The target is the YjbR protein from Actinomycetota: MVTEDDVRRLALALPEAVEKTMYGTPAFYVRGKWFARVREEGDVLVLPVGSEEEKAGLIAADPGAFFTTPHYDGSATVLVRFGAVDAEELGELLTDAWRLRAPGRLVAAFDTSPPPDRRLRGQGRRTRPGAGGAGDGERGDRRTA

The starting design was a minibinder of 83 residues: MVARVLGRFLRNLLALPEEDQRKVIDVAEYGFRYLASLPEKPTNHETKREMRELLKQQFPGWDSSKIRNFANGLVVIYLIMRQ

This is the structural model for those sequences.
């Protein structure tokens, strides 16, 4: 279950992200622009998303984790119960929110940086039923031990 | 809200190259059959996770936002179908 400390870690891993306190709770900024905020009542994160259509899709697919209030109706801002999403999904959402606020040159530099391959290994021991048979694939069978 | 989500999904699907359209449809067919075969009804979280993982496997070059948007559309379709 994702905690507020997990939110902080994920948000501050983004280039030039800084934490400030807004109304007694953490808020995260890049170059003076807010991209995430923890709400007062514990486990809710307030995030911009790319469009109202994306917001609608998040809520429709998982209303237990994503919601809105009248204050945010008509905007591309969604509320997330971060205890109801996993850290991988939350990290992706935070990164996308950061992309919406960061200057384009900073985003371009981030997007062209090679990602650590370590993130791929989290999938290795939970093989999906891969009737997809593509099996692929990489050629993991090299014998260079 | 549901109709708008489904309409957006269809527009996004039809904007893909034909080969990618077939891959998304194949993900849907496999994923829906797999989820329906589970001994207990999956949670929305589990459903979403499965669709995201299947799309990541088929589209390793798609960014996370693209994966998420197609996965959410597939989840909505699945939730409607299993009623």
């Amino acid at each position: 279950m994702v905690t507020e400390d997990d939110v902080r870690r994920l948000a501050l891993a983004l280039p030039e992200a800084v934490e400030k306190t807004m109304y007694g709770t953490p808020a995260f900024y890049v170059r003076g622009k807010w991209f995430a905020r923890v709400r007062e009542e514990g486990d809710v994160l307030v995030l911009p998303v790319g469009s109202e259509e994306e917001k609608a899709g998040l809520i429709a697919a998982d209303p237990g984790a994503f919601f809105t209030t009248p204050h945010y109706d008509g905007s591309a801002t969604v509320l997330v119960r971060f205890g109801a999403v996993d850290a991988e999904e939350l990290g992706e959402l935070l990164t996308d929110a950061w992309r919406l606020r960061a200057p384009g040159r900073l985003v371009a530099a981030f997007d062209t940086s090679p990602p650590p391959d370590r993130r791929l290994r989290g999938q290795g021991r939970r093989t999906r039923p891969g009737a997809g048979g593509a099996g692929d694939g990489e050629r993991g069978d090299r014998r260079t031990a | 809200m549901v109709a708008r989500v489904l309409g957006r999904f269809l527009r996004n699907l039809l904007a893909l190259p034909e080969e990618d359209q077939r891959k998304v449809i194949d993900v849907a067919e496999y994923g829906f059959r797999y989820l329906a075969s589970l001994p207990e009804k999956p949670t929305n979280h589990e459903t979403k996770r499965e669709m995201r993982e299947l799309l990541k496997q088929q589209f390793p070059g798609w960014d996370s936002s693209k994966i998420r948007n197609f996965a959410n559309g597939l989840v909505v379709i699945y939730l409607i179908m299993r009623q």

The site was largely helical and rich in acidic side chains. Binder helices 1 and 4 lay against the target helix running from E52 to A61, where the small residues A56, G57, A60 and A61 allowed a close approach. Binder helices 3 and 4 presented lysines and arginines to the target's E54, D62, E88, E89, E92 and D96. Every structure and effect described here was computed, and none rests on a binding measurement.

The first step was S64R, replacing a helix 4 serine that rested against the target's E92. Predicted affinity was lower than for the starting design. The arginine formed a salt bridge with E92, as did the binder's R68, but the binder shifted and its K56 lost its own bridge to that glutamate. The added charge may have competed for a partner that was already taken.

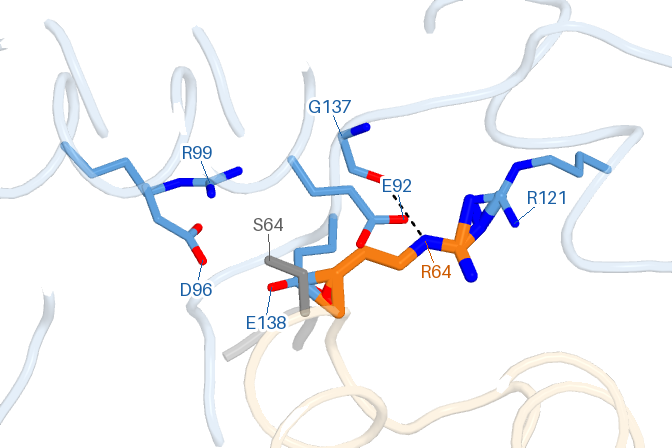
S64R near target E92, D96 and R99, with the old side chain in gray, the new one in orange and target residues in blue. Dashes in these pictures mark polar contacts in a single prediction; the text counts only contacts that most of the models share.

R8N+S65R+N72W changed helices 1 and 4 together. R8 had formed a salt bridge with target E53, S65 had grazed target E54 and D96, and N72 had sat against target G57 and A61. The combination was predicted to weaken binding greatly. N8 still touched E53 but lacked the bridge, R65 paired with E54, and W72 reached target L58, which the binder's R68 no longer touched. The bulky tryptophan may have displaced R68, although its effect could not be separated from the others.

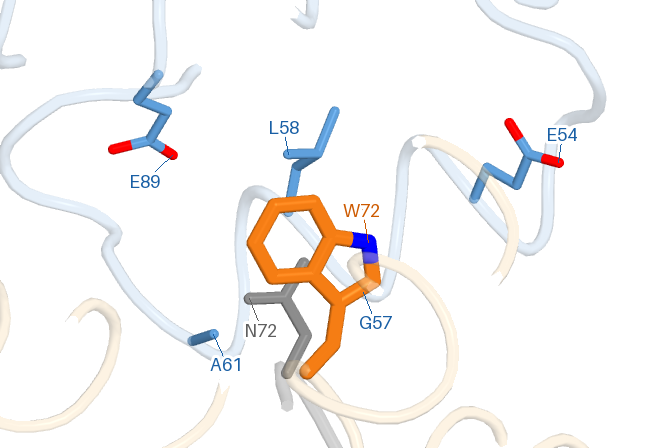
N72W with target G57, L58 and A61.

Next came Y34F+S65D+R68F. Y34, in helix 2, had no lasting contact and S65 only marginal ones, whereas R68, in helix 4, bridged target E54 and D96 and lay against target L58 and L93. Predicted affinity was far lower, and the binder could not be placed reliably, so no new contacts could be read. Removing a positive charge while adding a negative one plausibly suited this acidic surface poorly.

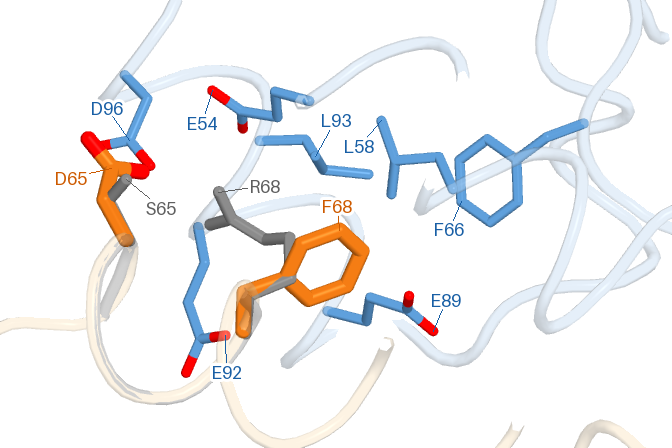
R68F and S65D, overlaid on the earlier pose, with target E54, L58, L93 and D96.

N72S shortened the helix 4 asparagine that touched target G57 and A61. Predicted binding was essentially unchanged, and the starting design remained the best design so far. The serine kept the contact with G57 and gave up the one with A61, suggesting that the asparagine's extra reach had contributed little.

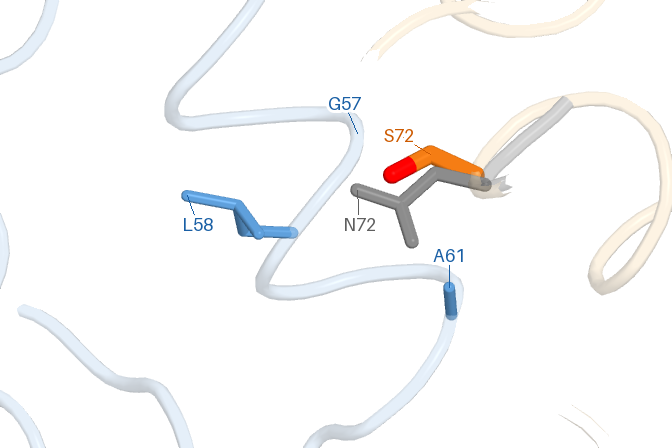
N72S beside target G57, L58 and A61.

One turn along the same helix, V75R replaced a valine that leaned on target A61. This mutation was predicted to weaken binding sharply, and it left no dependable model of the complex. Although the target was acidic overall, this position faced an alanine methyl group, where a long, charged side chain probably fitted badly.

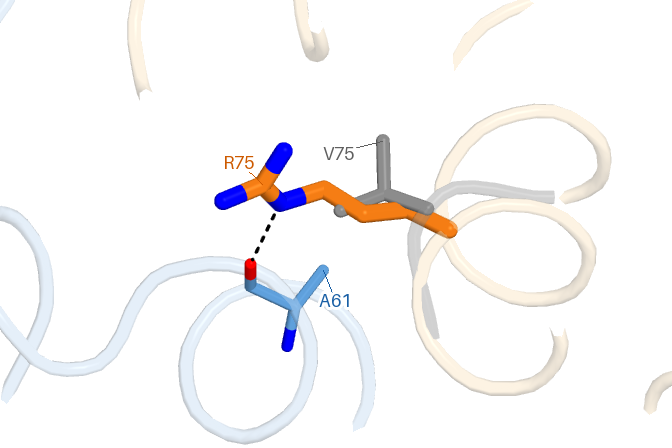
V75R opposite target A61.

In R52Y+S64N+S65K, the helix 3 residue R52 had touched target E89 and bridged target E92. S64 had also met E92, while S65 had sat at the margin of the interface. Predicted affinity fell a long way. With the binder's placement uncertain, contacts could not explain the result. Loss of the R52 salt bridge was one candidate cause, but either serine replacement could have contributed.

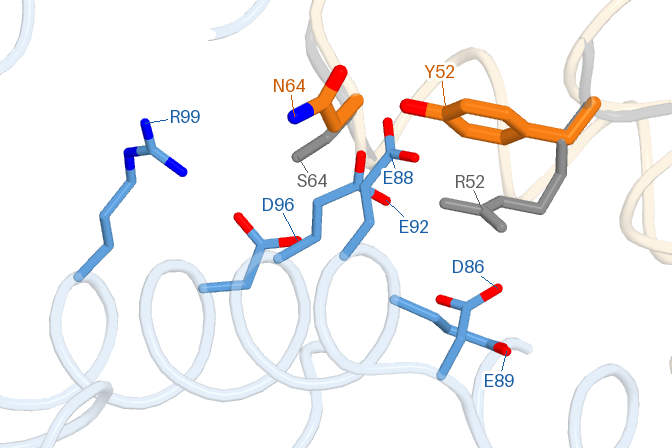
R52Y and S64N, overlaid on the earlier pose, with target E89, E92 and D96.

The following step, R8F, exchanged the helix 1 arginine that bridged target E53 for an aromatic residue. It was predicted to strengthen binding greatly, and the variant became the best design so far. F8 lay against both E53 and E54 of the target. Nearby, binder R4 gained a salt bridge to target E52 and a contact with E53, and binder N69 formed a hydrogen bond to E54, while binder R68 lost its bridge to E54. Glutamate has nonpolar methylene groups beneath its charged tip, and the ring probably benefited from covering these, perhaps helped by the rearranged neighbours.

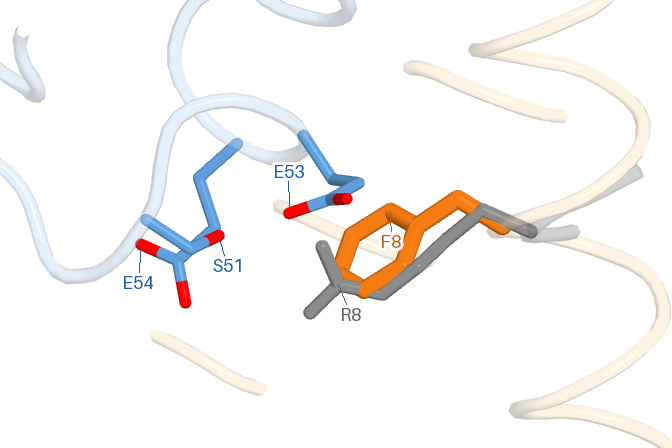
R8F with target S51, E53 and E54.

With F8 carried forward, R68L replaced the arginine that still touched target L58 and L93 and bridged target D96. The result was a far lower predicted affinity, with no trustworthy bound arrangement. Leucine might seem a natural partner for two other leucines, but it is shorter than arginine and cannot pair with aspartate. The position appeared to need reach and charge as well as a nonpolar stem.

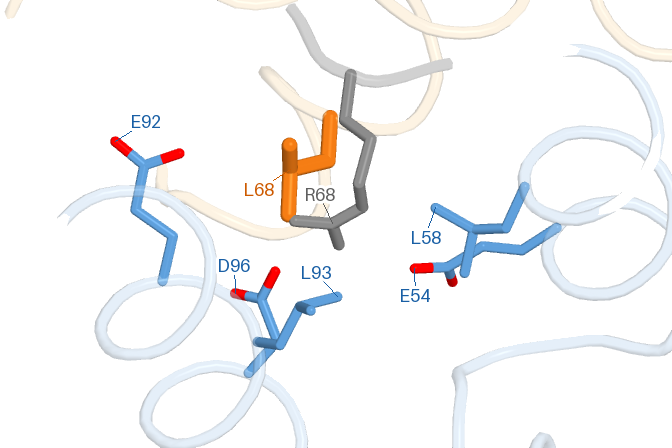
R68L among target E54, L58, L93 and D96.

R11M+R68A+V75A altered that same arginine, along with R11 in helix 1, which skimmed target E53, and V75, which met target A61. Binding was predicted to be much weaker than for the R8F design, and the binder's position was unresolved. Trimming two contacting side chains to alanine likely removed much of helix 4's hold, though the individual costs were unknown.

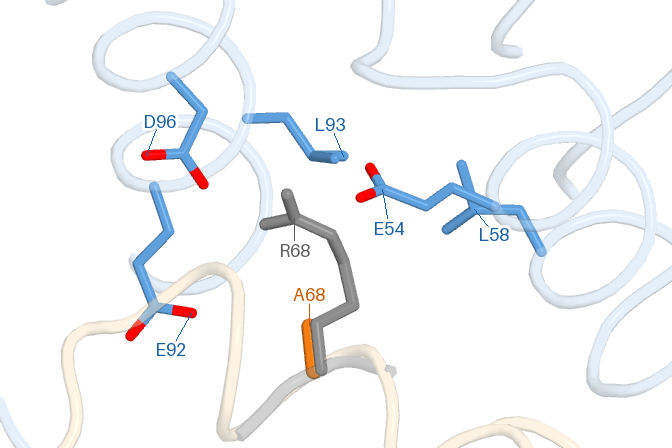
R68A, overlaid on the earlier pose, with target L58, L93 and D96.

R49K was a conservative mutation in helix 3, at an arginine that only brushed target D86. It left predicted affinity about level and was not kept. The lysine retained the positive charge and made the same glancing contact.

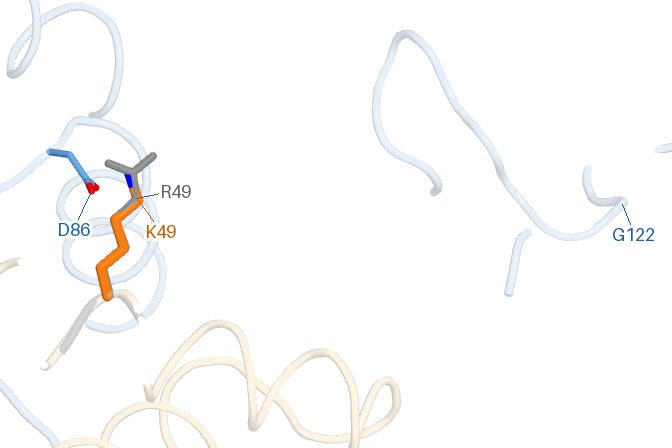
R49K near target D86 and G122.

R49F put an uncharged ring in place of the same arginine beside target D86. There was again no appreciable change in predicted binding, so R49 stayed. The phenylalanine hardly reached D86 either. When such different side chains are interchangeable, a position probably contributes little to the interface.

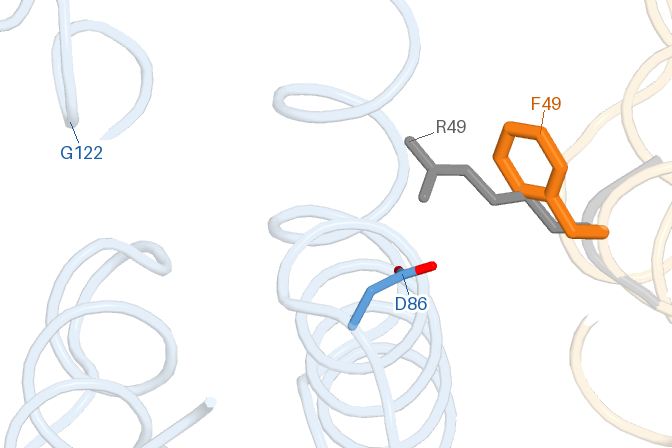
R49F near target D86 and G122.

R4P+F8Q+K56Y involved both sides of the site. In helix 1, R4 had bridged target E52 and F8 had covered target E53 and E54, while in helix 3, K56 had bridged target E88 and E92. Together the mutations were predicted to weaken binding. The binder moved, P4 made no persistent contact, Q8 touched only E53, and Y56 offered a hydrogen bond to E92 in place of the salt bridges. Each could have cost something, and proline, which lacks a backbone amide hydrogen, may also have disturbed the helix.

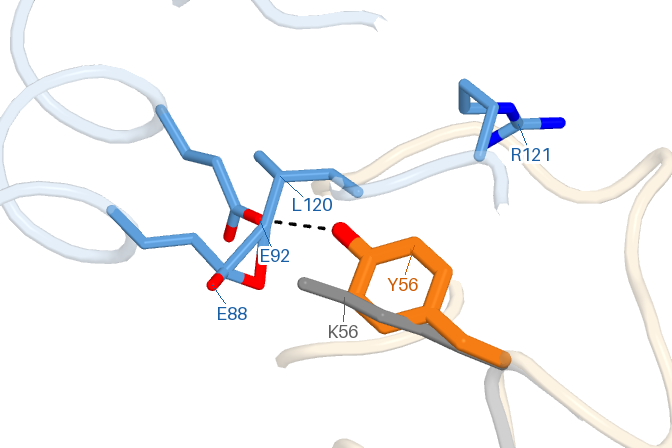
K56Y with target E88 and E92, the earlier binder superimposed on the new pose.

N69E replaced the helix 4 asparagine that was hydrogen-bonded to target E54. Predicted affinity was lower than for the best design so far. The new carboxylate sat close to that of E54, making repulsion the likely cause. Binder R68 regained its bridge to E54, but binder F8 lost touch with that residue, and binder R4 with target E53.

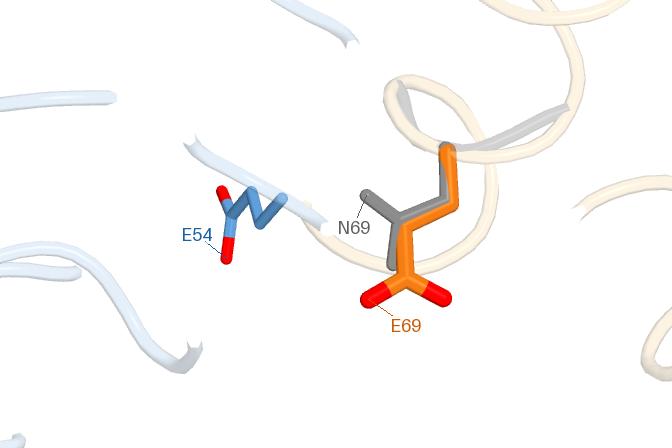
N69E with target E54, the earlier binder superimposed on the new pose.

N44W+Q57K+N69D combined another replacement of that hydrogen-bonding asparagine with two mutations in helix 3, where N44 had touched target D62 and Q57 had no regular partner. This step was predicted to weaken binding severely. In a shifted pose, W44 met target A61 and P63, K57 stayed out of contact, and D69 lay near target E54. The meeting of like charges echoed N69E, although the large tryptophan may have added to the penalty.

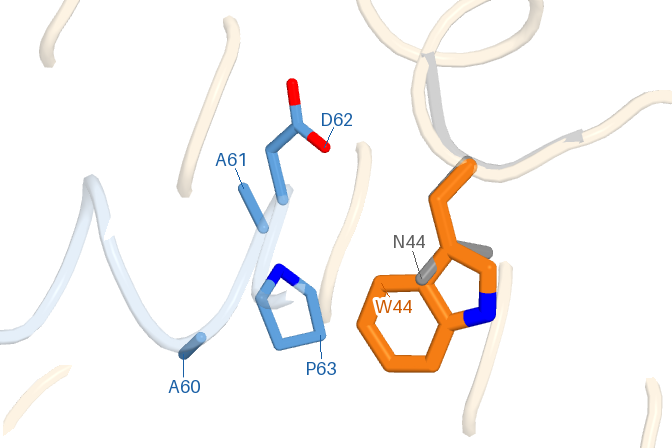
N44W with target A61, D62 and P63, the earlier binder superimposed on the new pose.

V75W enlarged the valine facing target A61 while keeping the position largely nonpolar. Predicted affinity dropped steeply. The tryptophan still touched A61 and even donated a hydrogen bond to its backbone, so the contacts alone did not explain the loss. Taken with V75R, the result suggested that this spot had little room for a large side chain, charged or otherwise.

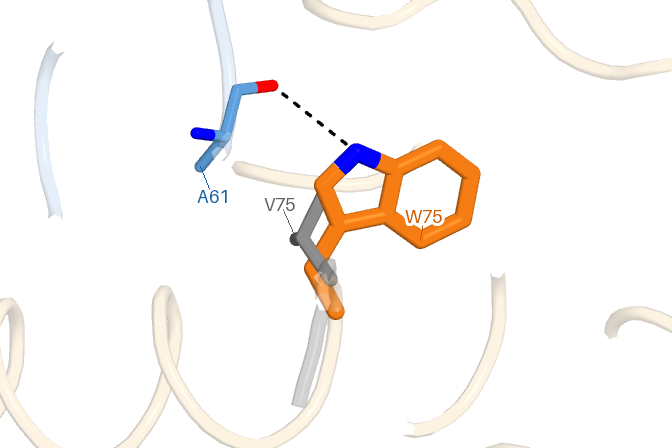
V75W opposite target A61.

The next step was R4F+Y34V+N72S. R4 had bridged target E52 and touched target E53, Y34 had made no stable contact, and N72 had met target G57 and A61. Predicted affinity was higher, and all three mutations joined F8 in the best design so far. F4 settled against target E53 and A56, V34 remained out of contact, and S72 touched only G57. Binder R68 re-engaged target E54, which lost its contact with F8 and its hydrogen bond with N69. Since N72S alone had been neutral earlier, the new ring was a plausible contributor, but it was never tested alone, and Y34V could have acted through the binder's fold.

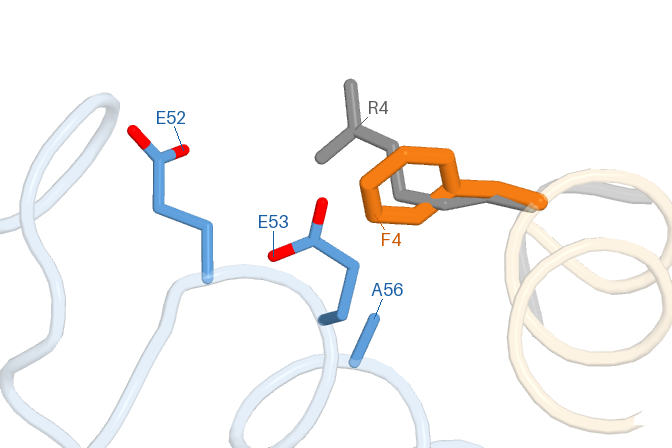
R4F with target E52, E53 and A56.

V5E+K48R+D63L was made on this new background. V5, in helix 1, had rested on target A56 and G57, K48, in helix 3, had bridged target D62 and E89, and the loop residue D63 had no consistent contact. The set was predicted to weaken binding. R48 kept the bridges and added a hydrogen bond to the backbone of target A84, E5 lay on target A56 and A60, and L63 just reached target R99. Placing a carboxylate against alanines may have been costly, as may the accompanying loss of the bridge from binder R52 to target E92.

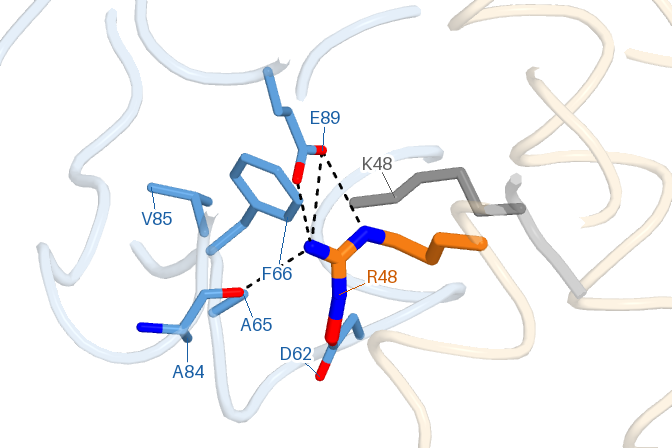
K48R with target D62, F66, A84 and E89.

M1I+F8N+K48Y replaced the N-terminal methionine lying across target A56, I59 and A60, the ring on target E53, and the lysine paired with target D62 and E89. Predicted affinity came out lower. I1 lost steady contact, N8 still met E53, and Y48 touched target L58, D62 and F66 and hydrogen-bonded to E89. The tyrosine's broader contact apparently did not make up for the combined loss of salt bridges and nonpolar surface.

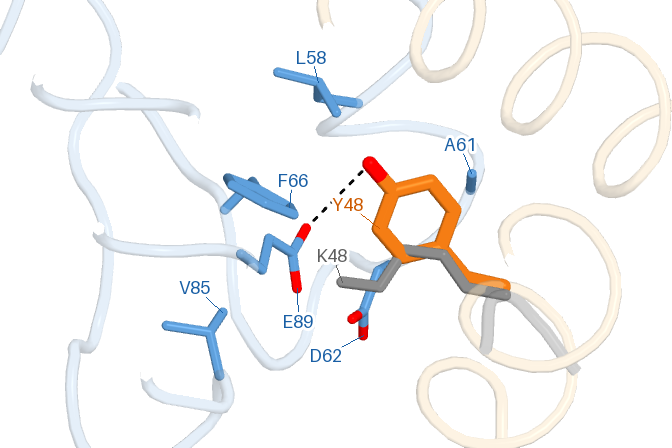
K48Y with target L58, D62, F66 and E89.

R52H changed the helix 3 arginine that lay along target E89 and bridged target E92. The mutation was predicted to weaken binding. Histidine, shorter and mostly uncharged at neutral pH, scarcely reached E92, and that glutamate also lost its bridge with binder K56 and its contact with binder S64. Binder R49 picked up bridges to target E88 and E92, but these seemingly could not replace the original network.

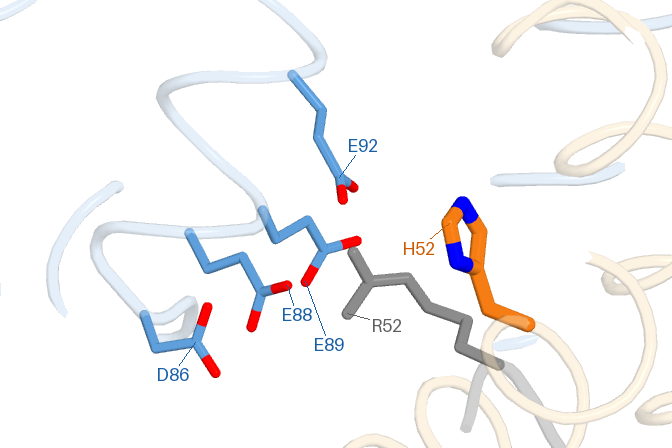
R52H with target D86, E88, E89 and E92.

The best design overall carried R4F+R8F+Y34V+N72S and had a far higher predicted affinity than the start. Its sequence was: MVAFVLGFFLRNLLALPEEDQRKVIDVAEYGFRVLASLPEKPTNHETKREMRELLKQQFPGWDSSKIRNFASGLVVIYLIMRQ

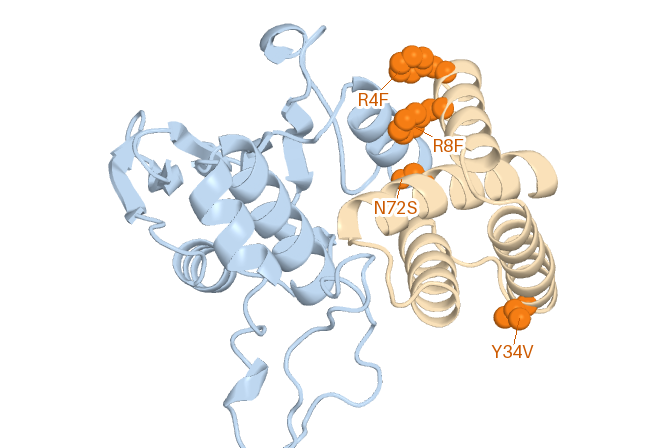
The whole final complex, with the target in pale blue, the binder in pale orange and the side chains that differ from the start as orange spheres.

Against this target, the predictions favored a nonpolar face on binder helix 1 and the N-terminus, covering the target from E53 to A60. Phenylalanine at position 8 had the clearest support, and it was accompanied by M1, F4 and V5, with R11 supplying a salt bridge to target E53 in the confidently modelled final interface. Where helix 4 crossed target G57, A60 and A61, the preferred designs had compact side chains: serine or asparagine at 72, and valine at 75 beside the unvaried V76.

Toward the acidic residues, the predictions favored long, positive side chains at particular places. Binder R68 spanned target E54 and D96 while lying on L58 and L93, and binder R52 paired with target E92. Replacing either alone lowered predicted affinity. Binder K48 and K56 completed the network, though they were varied only in combinations, and position 49 tolerated both lysine and phenylalanine. The changes to avoid, as modelled, were an acid at binder position 69 beside target E54, bulk at 75, an extra arginine at 64, and shorter, uncharged residues at 52 or 68.